# Fitting a minibinder to a DUF3455 protein

A site built from strands and loops poses a chemical problem: a helical binder must cover its nonpolar patches while leaving its exposed backbone and charged groups with partners. Here the target is a DUF3455 domain-containing protein from a Deltaproteobacteria bacterium, and the binder has 63 residues.

Target sequence: MQARSTALLVCMIGCAKPGATPLPEGAHGPAAHPAGLVAPTVPPELAVPEGNKLSFMAAAKGVQIYESAADAGGTPAWKLHAPRADLVDDSGASVGSHYGGVDKGLPAGPYWEAKDGSRVHGAKPASVPNPGSIPLLRLEAADTSGNGVFSKVAFIHRLDTTGGAAPAGACDAGKQTEVVYTAKYYFYSTP

Starting binder: MLLERLKESFETYKEYLGDEIYKEFKKTYDELMKKGEKNLTEEDRKMALKLMDEMSDIFQQML

The predicted pose of the binder on its target:
Amino acid sequence: MQARSTALLVCMIGCAKPGATPLPEGAHGPAAHPAGLVAPTVPPELAVPEGNKLSFMAAAKGVQIYESAADAGGTPAWKLHAPRADLVDDSGASVGSHYGGVDKGLPAGPYWEAKDGSRVHGAKPASVPNPGSIPLLRLEAADTSGNGVFSKVAFIHRLDTTGGAAPAGACDAGKQTEVVYTAKYYFYSTP
Amino acid sequence: MLLERLKESFETYKEYLGDEIYKEFKKTYDELMKKGEKNLTEEDRKMALKLMDEMSDIFQQML
């Protein structure tokens, strides 16, 4: 068991800082799964704890919704409000949706909802920069609901990201904008 | 008051932080709260603002 101290990577959206110490090559390579699911190889910072198995994956096509709001010092800056994305399978068919709790009257944070009505709520990110896009992530599930593909999800990867980063430059307070992004999401469930 | 803002920010975001990040940020938070508003240096004020922005950025990062 590697001592994988969570390097505090406080990344501004669109700004990348690599971890201070590269971890040894201990991440799992892809493994074949009965349903054709192949777990991705990830940097050590994004490792999923042993005992969690890849149980679902989908591509996302959508937007990151930004609002211009004051930072702590009072300067308007683009703040990520919520995602809005369609979750699709390899054929491009919709298999679910991805959204922010803030837009649904739910506790804050990201949600993934499958067509079967099951849902998972993410929290506690670990991240690795992906230049030119939003960062790669591992999230822990804060909670799940419903009976279905997300019912026992404990960890989530966001990988292969494109776009989604905040616009450059100054913003007018109260303005909202949408920035197109894509990603691949991988969901890991307890047995 | 800056420390009131910092407290509200910390209470808002603390449950969304990972355990190691929480411990690190709590250390800085506790140091600033212990000093009190009247004793903050300019560097302390910058640190408080930075901490609020960092917690917000981590929260946004998970979206």
């Amino acid at each position: 068991m590697q001592a994988r101290s969570t390097a505090l990577l406080v990344c501004m959206i669109g700004c990348a800082k690599p971890g201070a110490t590269p971890l040894p090559e201990g991440a799992h390579g892809p493994a074949a799964h009965p349903a054709g699911l192949v777990a991705p190889t990830v940097p050590p910072e994004l490792a999923v704890p042993e005992g969690n198995k890849l149980s679902f994956m989908a591509a996302a096509k959508g937007v990151q919704i930004y609002e211009s709001a004051a930072d702590a010092g009072g300067t308007p800056a683009w703040k990520l409000h919520a995602p809005r994305a369609d979750l699709v399978d390899d054929s491009g068919a919709s298999v679910g949706s991805h959204y922010g709790g803030v837009d649904k009257g739910l506790p804050a944070g990201p949600y993934w909802e499958a067509k079967d009505g099951s849902r998972v709520h993410g929290a506690k990110p670990a991240s690795v920069p992906n230049p030119g896009s939003i960062p790669l992530l591992r999230l822990e599930a804060a909670d799940t609901s419903g009976n279905g593909v997300f019912s026992k999800v404990a960890f989530i990867h966001r990988l292969d990201t494109t776009g989604g980063a905040a616009p450059a430059g100054a913003c007018d307070a109260g303005k909202q904008t949408e920035v197109v992004y894509t990603a691949k999401y991988y969901f890991y469930s307890t047995p | 008051m800056l420390l009131e803002r910092l407290k509200e920010s910390f209470e808002t975001y603390k449950e969304y932080l990972g355990d190691e990040i929480y411990k690190e940020f709590k250390k800085t938070y506790d140091e600033l709260m212990k000093k009190g508003e009247k004793n903050l240096t300019e560097e302390d004020r910058k640190m408080a603002l930075k901490l609020m922005d960092e917690m917000s950025d981590i929260f946004q990062q998970m979206l």

All structures and outcomes here come from computation, so they are plausible predictions that no experiment has checked. Mutations are always in the binder, and each trial builds on the working design, the best so far.

## The third helix and the first loop

Trial 1 puts isoleucine in place of Leu49 and tyrosine in place of Glu54. Versus the starting design, this variant is predicted to be the weaker binder. Both sit in the third helix. Ile49 rests on target Ala72 as leucine did, and position 54 has no lasting contact either way, so the contacts leave the loss unexplained.

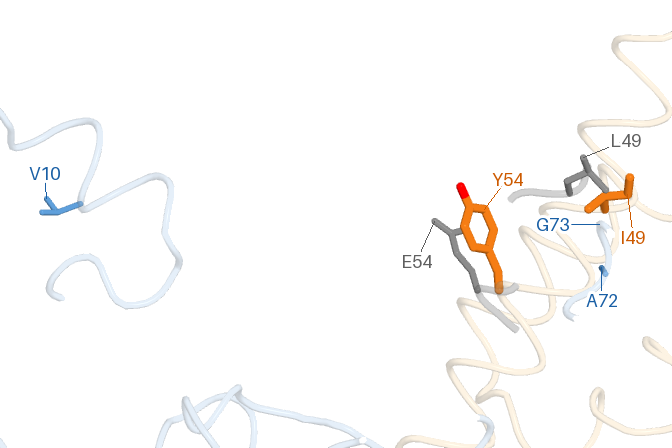
Isoleucine in place of Leu49 and tyrosine in place of Glu54 near target Ala72 and Gly73, with old side chains gray, new ones orange and target residues blue. The close-ups each come from a single predicted structure, whose polar contacts are dashed; the text goes by what most predictions agree on, which may be fewer bonds.

Trial 2 puts glutamine in place of Gly18 and threonine in place of Met62. Predicted affinity moves upward, and both mutations enter the working design. In the first loop, glycine only grazed target Lys124; glutamine lies against Lys124 and Pro125 and hydrogen-bonds to the latter's backbone. Thr62 keeps methionine's contacts with target Pro110, Ala123 and Pro125 and adds Leu139. Either mutation could account for the gain.

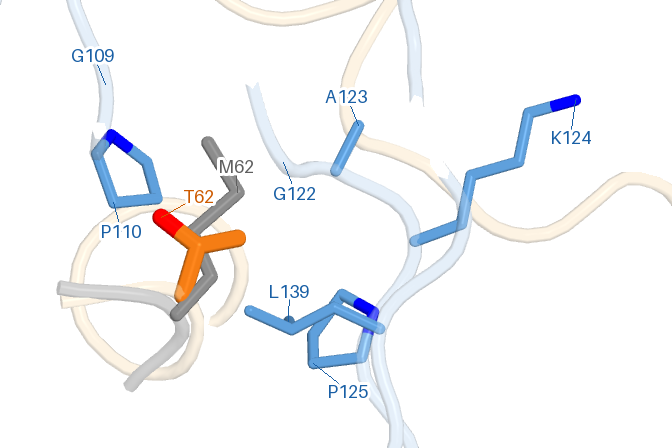
Threonine in place of Met62, with target Pro110, Ala123, Pro125 and Leu139.

In trial 3, lysine in place of Glu15 and arginine in place of Gln18 make modelled binding weaker. Position 15, in the first helix, stays peripheral. Arg18 keeps the backbone hydrogen bond but no longer packs against target Pro125, and it approaches Arg138. Added positive charge may be unwelcome near target Arg138 and Lys124.

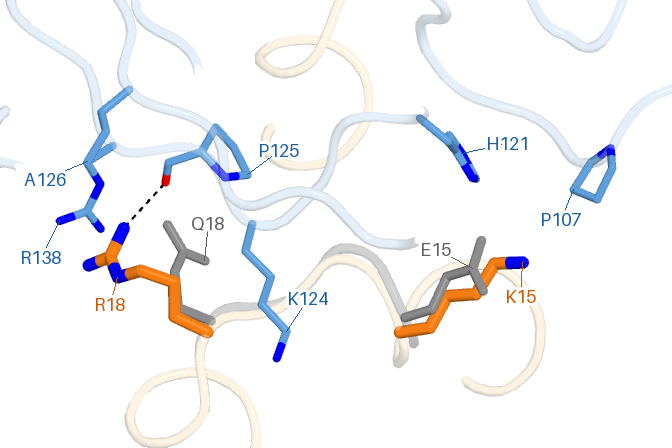
Arginine in place of Gln18 and lysine in place of Glu15, with target Lys124, Pro125 and Arg138.

## Around target Ala108, Gly109 and Pro125

Trial 4 puts isoleucine in place of Glu15 and tyrosine in place of Phe59. This variant is expected to bind more strongly than the working design, and replaces it. Ile15 still only brushes the target. Tyr59, in the third helix, preserves the ring's contact with target Ala108 and Gly109 and adds a hydrogen bond to the Gly109 backbone. A hydroxyl-bearing ring plausibly suits such exposed backbone, though Ile15 may contribute.

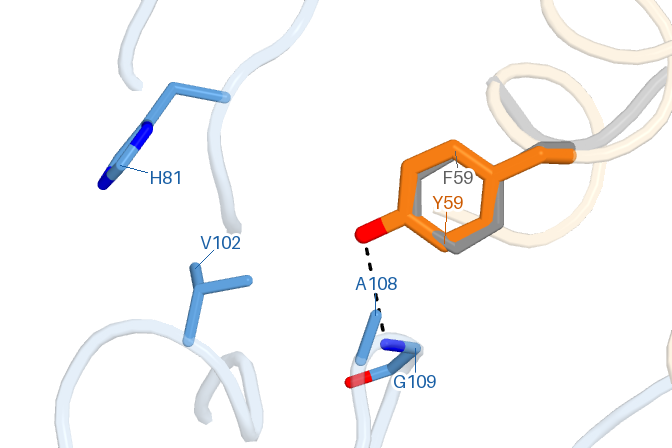
Tyrosine in place of Phe59, with target His81, Ala108 and Gly109.

Trial 5 puts methionine in place of Ile58 and serine in place of Tyr59. Computed affinity drops sharply. Met58 loosens isoleucine's hold on target Pro125, and Ser59 loses the ring's contacts, presumably because it is too short. Several binder residues also let go of target Ala72.

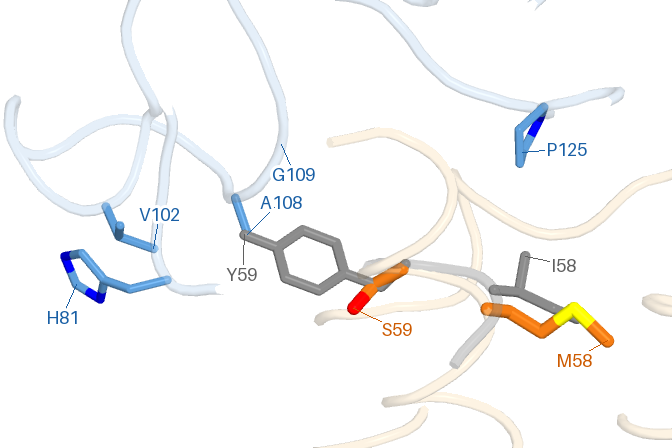
Serine in place of Tyr59 and methionine in place of Ile58, with target Ala108, Gly109 and Pro125.

In trial 6, serine in place of Tyr16 and leucine in place of Gln61 strengthen predicted binding, and both are kept. Ser16 gives up tyrosine's contacts with target Ala108, Gly109, His121 and Ala123, retaining the backbone hydrogen bond to Lys124. Gln61 touched target Pro125; leucine also reaches Ser127 and Leu137, a largely nonpolar patch that seems to suit it. Meanwhile binder Ile15 settles onto target His121, and Tyr59 shifts its hydrogen bond to the target's His81 backbone.

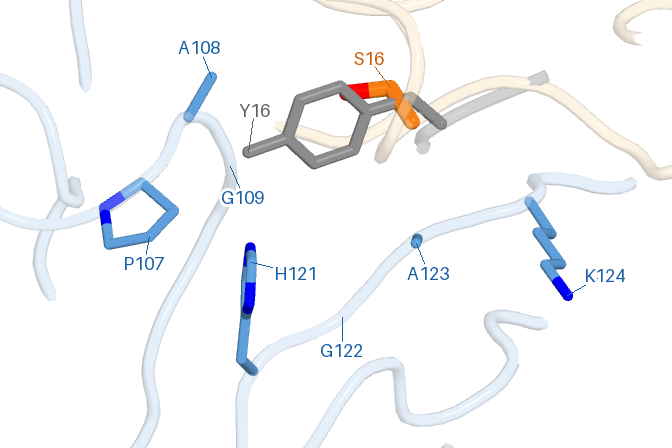
Serine in place of Tyr16, with target Ala108, Gly109, His121 and Lys124.

## Target Lys124, Ala72 and the patch beside Pro110

Trial 7 puts glycine in place of Asp19 and alanine in place of Leu49. Versus the working design, this is predicted to be a much weaker binder. Asp19, in the second helix, formed a salt bridge with target Lys124 that glycine cannot make, and Ala49 scarcely reaches target Ala72. Binder Gln18 also releases target Pro125. Both truncations may matter.

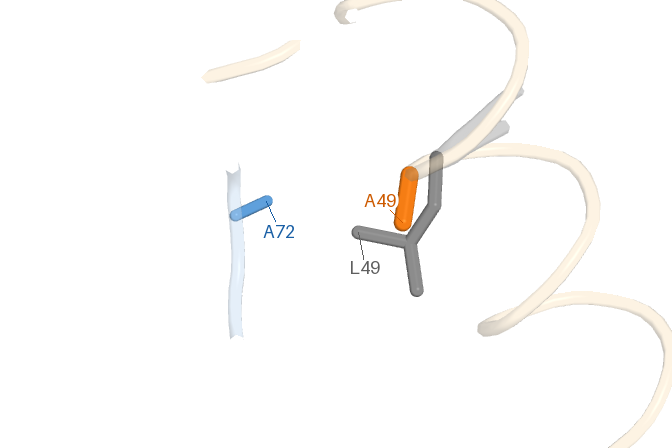
Alanine in place of Leu49, with target Ala72.

Trial 8 puts valine in place of Thr12 and methionine in place of Thr62. Modelled affinity moves downward. Position 12 skims target Ala108 either way, and Met62 touches the same residues as threonine. However, binder Gln18 no longer packs against target Pro125, and backbone hydrogen bonds rearrange, so the longer side chain may disturb the fit nearby.

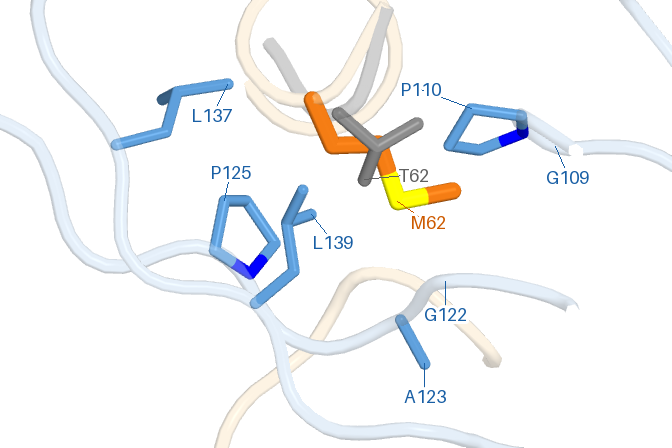
Methionine in place of Thr62, with target Pro110, Ala123, Pro125 and Leu139.

In trial 9, glycine in place of Gln18 and methionine in place of Thr62 weaken predicted binding. Glycine forfeits the packing and hydrogen bond at target Pro125, and methionine misses Leu139. This reversal agrees with trial 2, but again cannot separate the two positions.

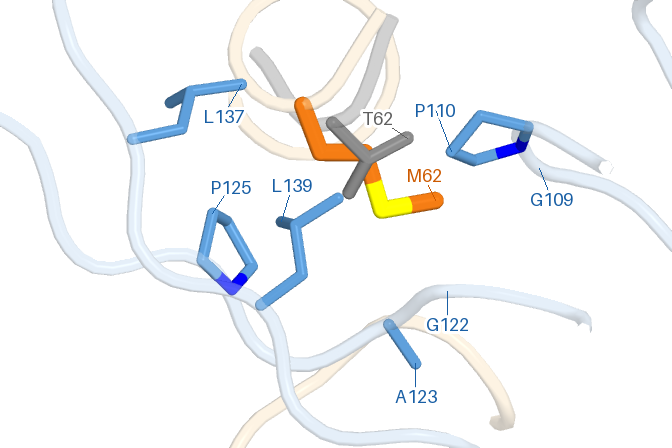
Methionine in place of Thr62, with target Pro110, Pro125 and Leu139.

Trial 10 puts aspartate in place of Leu17 and lysine in place of Asp53. The variant is expected to bind far more weakly than the working design. Asp53 sits near the like-charged target Asp71, so reversing its charge looks attractive on paper. Yet Lys53 finds no stable partner and loses the hydrogen bond to the target's Ala72 backbone. Asp17 loses leucine's faint contact with target Lys124 and may unsettle the binder's loop, since Ser16 and Gln18 also lose contacts there.

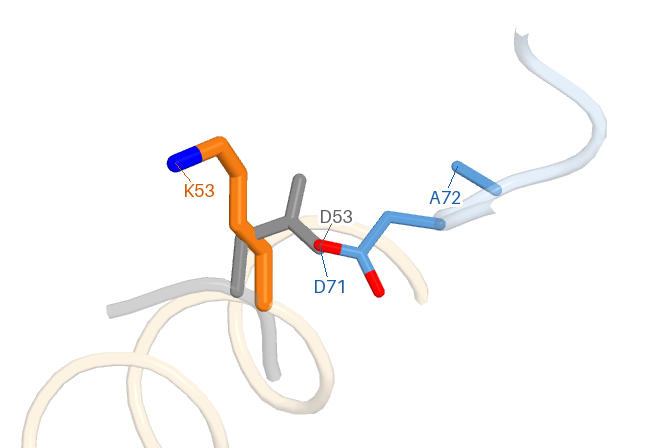
Lysine in place of Asp53, with target Asp71 and Ala72.

## The binder's C-terminal end

Trial 11 puts glycine in place of Ser16 and phenylalanine in place of Leu61. Computed affinity falls. Gly16 loses the backbone hydrogen bond to target Lys124, while Phe61 trades target Leu137 for Pro135. The binder shifts, and its Gln18 and Ile58 stop packing against target Pro125. The bulky ring or the flexible glycine could be responsible.

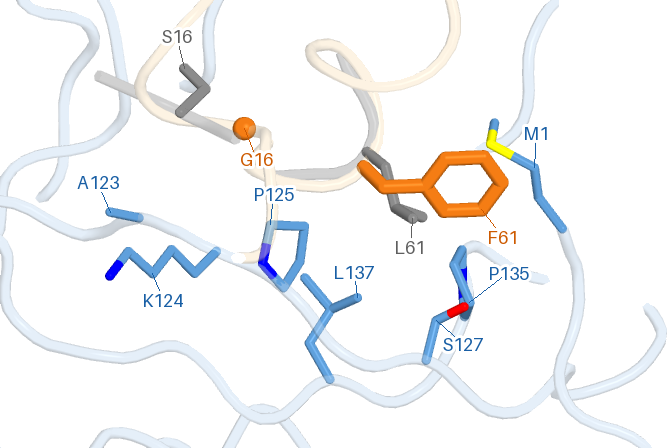
Phenylalanine in place of Leu61 and glycine in place of Ser16, with target Lys124, Pro125, Pro135 and Leu137.

In trial 12, glutamate in place of Leu49 and arginine in place of Leu63 make predicted binding far weaker. The terminal Leu63 nestled among target Leu80, Pro83, Gly109 and Pro110, its backbone bonded to Gln64 and Arg158. The variant cannot be placed reliably, so its contacts are unknown. Charges at two nonpolar contact points are a likely cause.

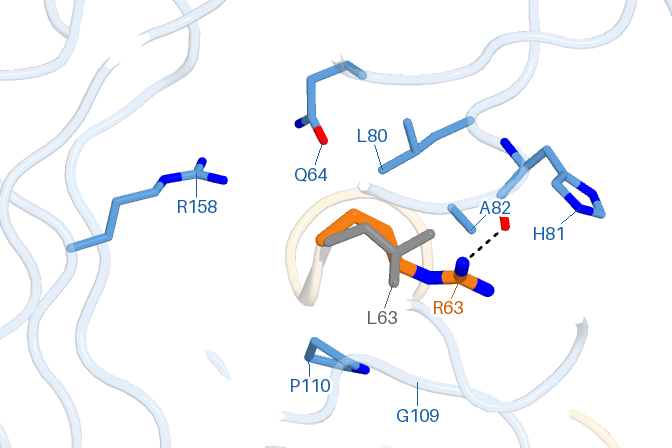
Arginine in place of Leu63, with target Leu80, Pro110 and Arg158.

Trial 13 puts valine in place of Ile15 and methionine in place of Leu63. The variant is predicted to bind about as well as the working design, which stands. Val15 keeps target His121 but loses Ala142. Met63 preserves leucine's contacts and adds target His81 and Ala82, so small effects may cancel.

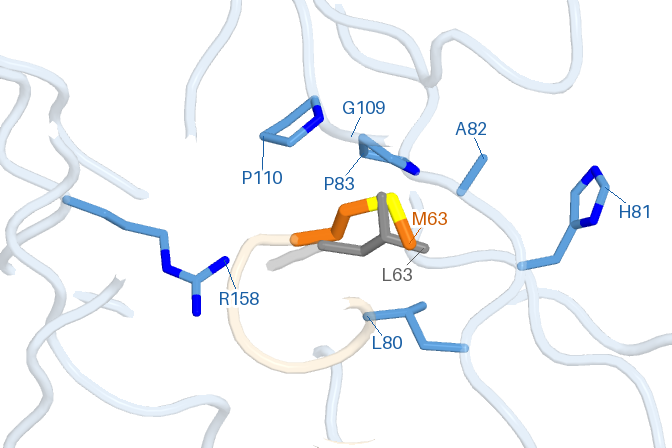
Methionine in place of Leu63, with target Leu80, His81, Ala82 and Pro83.

Trial 14 puts valine in place of Ile15 and isoleucine in place of Leu63. Modelled affinity hardly moves, and neither mutation is kept. Val15 behaves as before, while Ile63 retains leucine's contacts and adds target Ala82. This pocket appears to accept several nonpolar shapes.

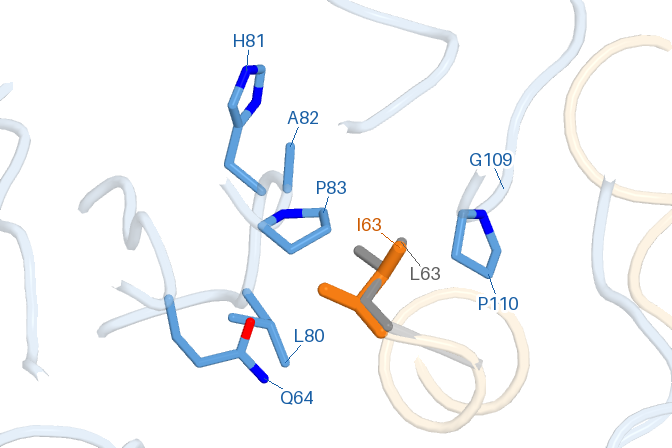
Isoleucine in place of Leu63, with target Leu80, Ala82, Pro83 and Pro110.

In trial 15, valine in place of Thr12 and serine in place of Tyr59 greatly weaken predicted binding. Position 12 remains marginal, but Ser59 loses target His81, Ala108 and Gly109, and the binder shifts. This large loss shares Ser59 with trial 5, suggesting that the ring is an anchor.

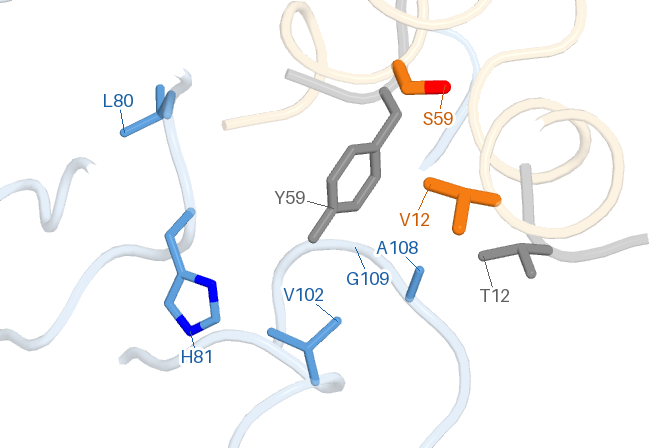
Serine in place of Tyr59 and valine in place of Thr12, with target His81, Ala108 and Gly109.

## What this target wants

The best design emerges from trial 6, carrying Ile15, Ser16, Gln18, Tyr59, Leu61 and Thr62. It is predicted to bind far better than the start, with a confidently modelled interface.

Final binder: MLLERLKESFETYKISLQDEIYKEFKKTYDELMKKGEKNLTEEDRKMALKLMDEMSDIYQLTL

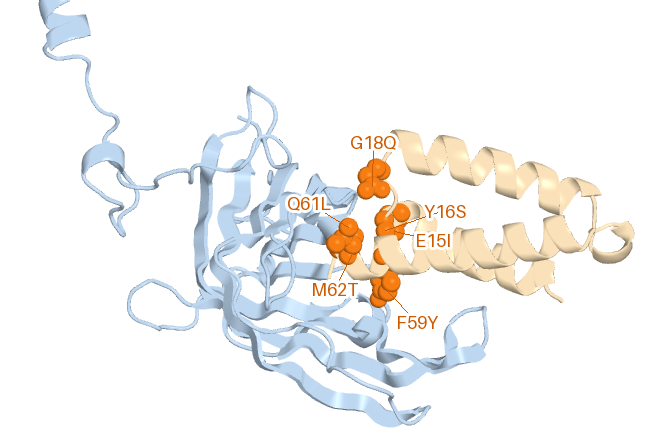
The final complex, with the target pale blue, the binder pale orange and side chains that differ from the start as orange spheres.

Because mutations came in pairs, individual preferences are inferences. The predictions favor a closely packed binder C-terminus: Ile58 on target Pro125, tyrosine at 59 over target Ala108 and Gly109, leucine at 61 reaching target Leu137, compact threonine at 62, and leucine, isoleucine or methionine at 63.

Around target His121, Lys124 and Pro125, they favor a branched nonpolar residue at binder position 15, serine at 16, neutral hydrogen-bonding glutamine at 18 and an acid at 19. Binder Leu49 and Asp53 hold target Ala72.

They disfavor shrinking binder position 59, stripping side chains from 16, 18 or 19, adding bulk at 61 or 62, placing positive charge at 15, 18 or 53, and putting charges where Leu17, Leu49 and Leu63 sit.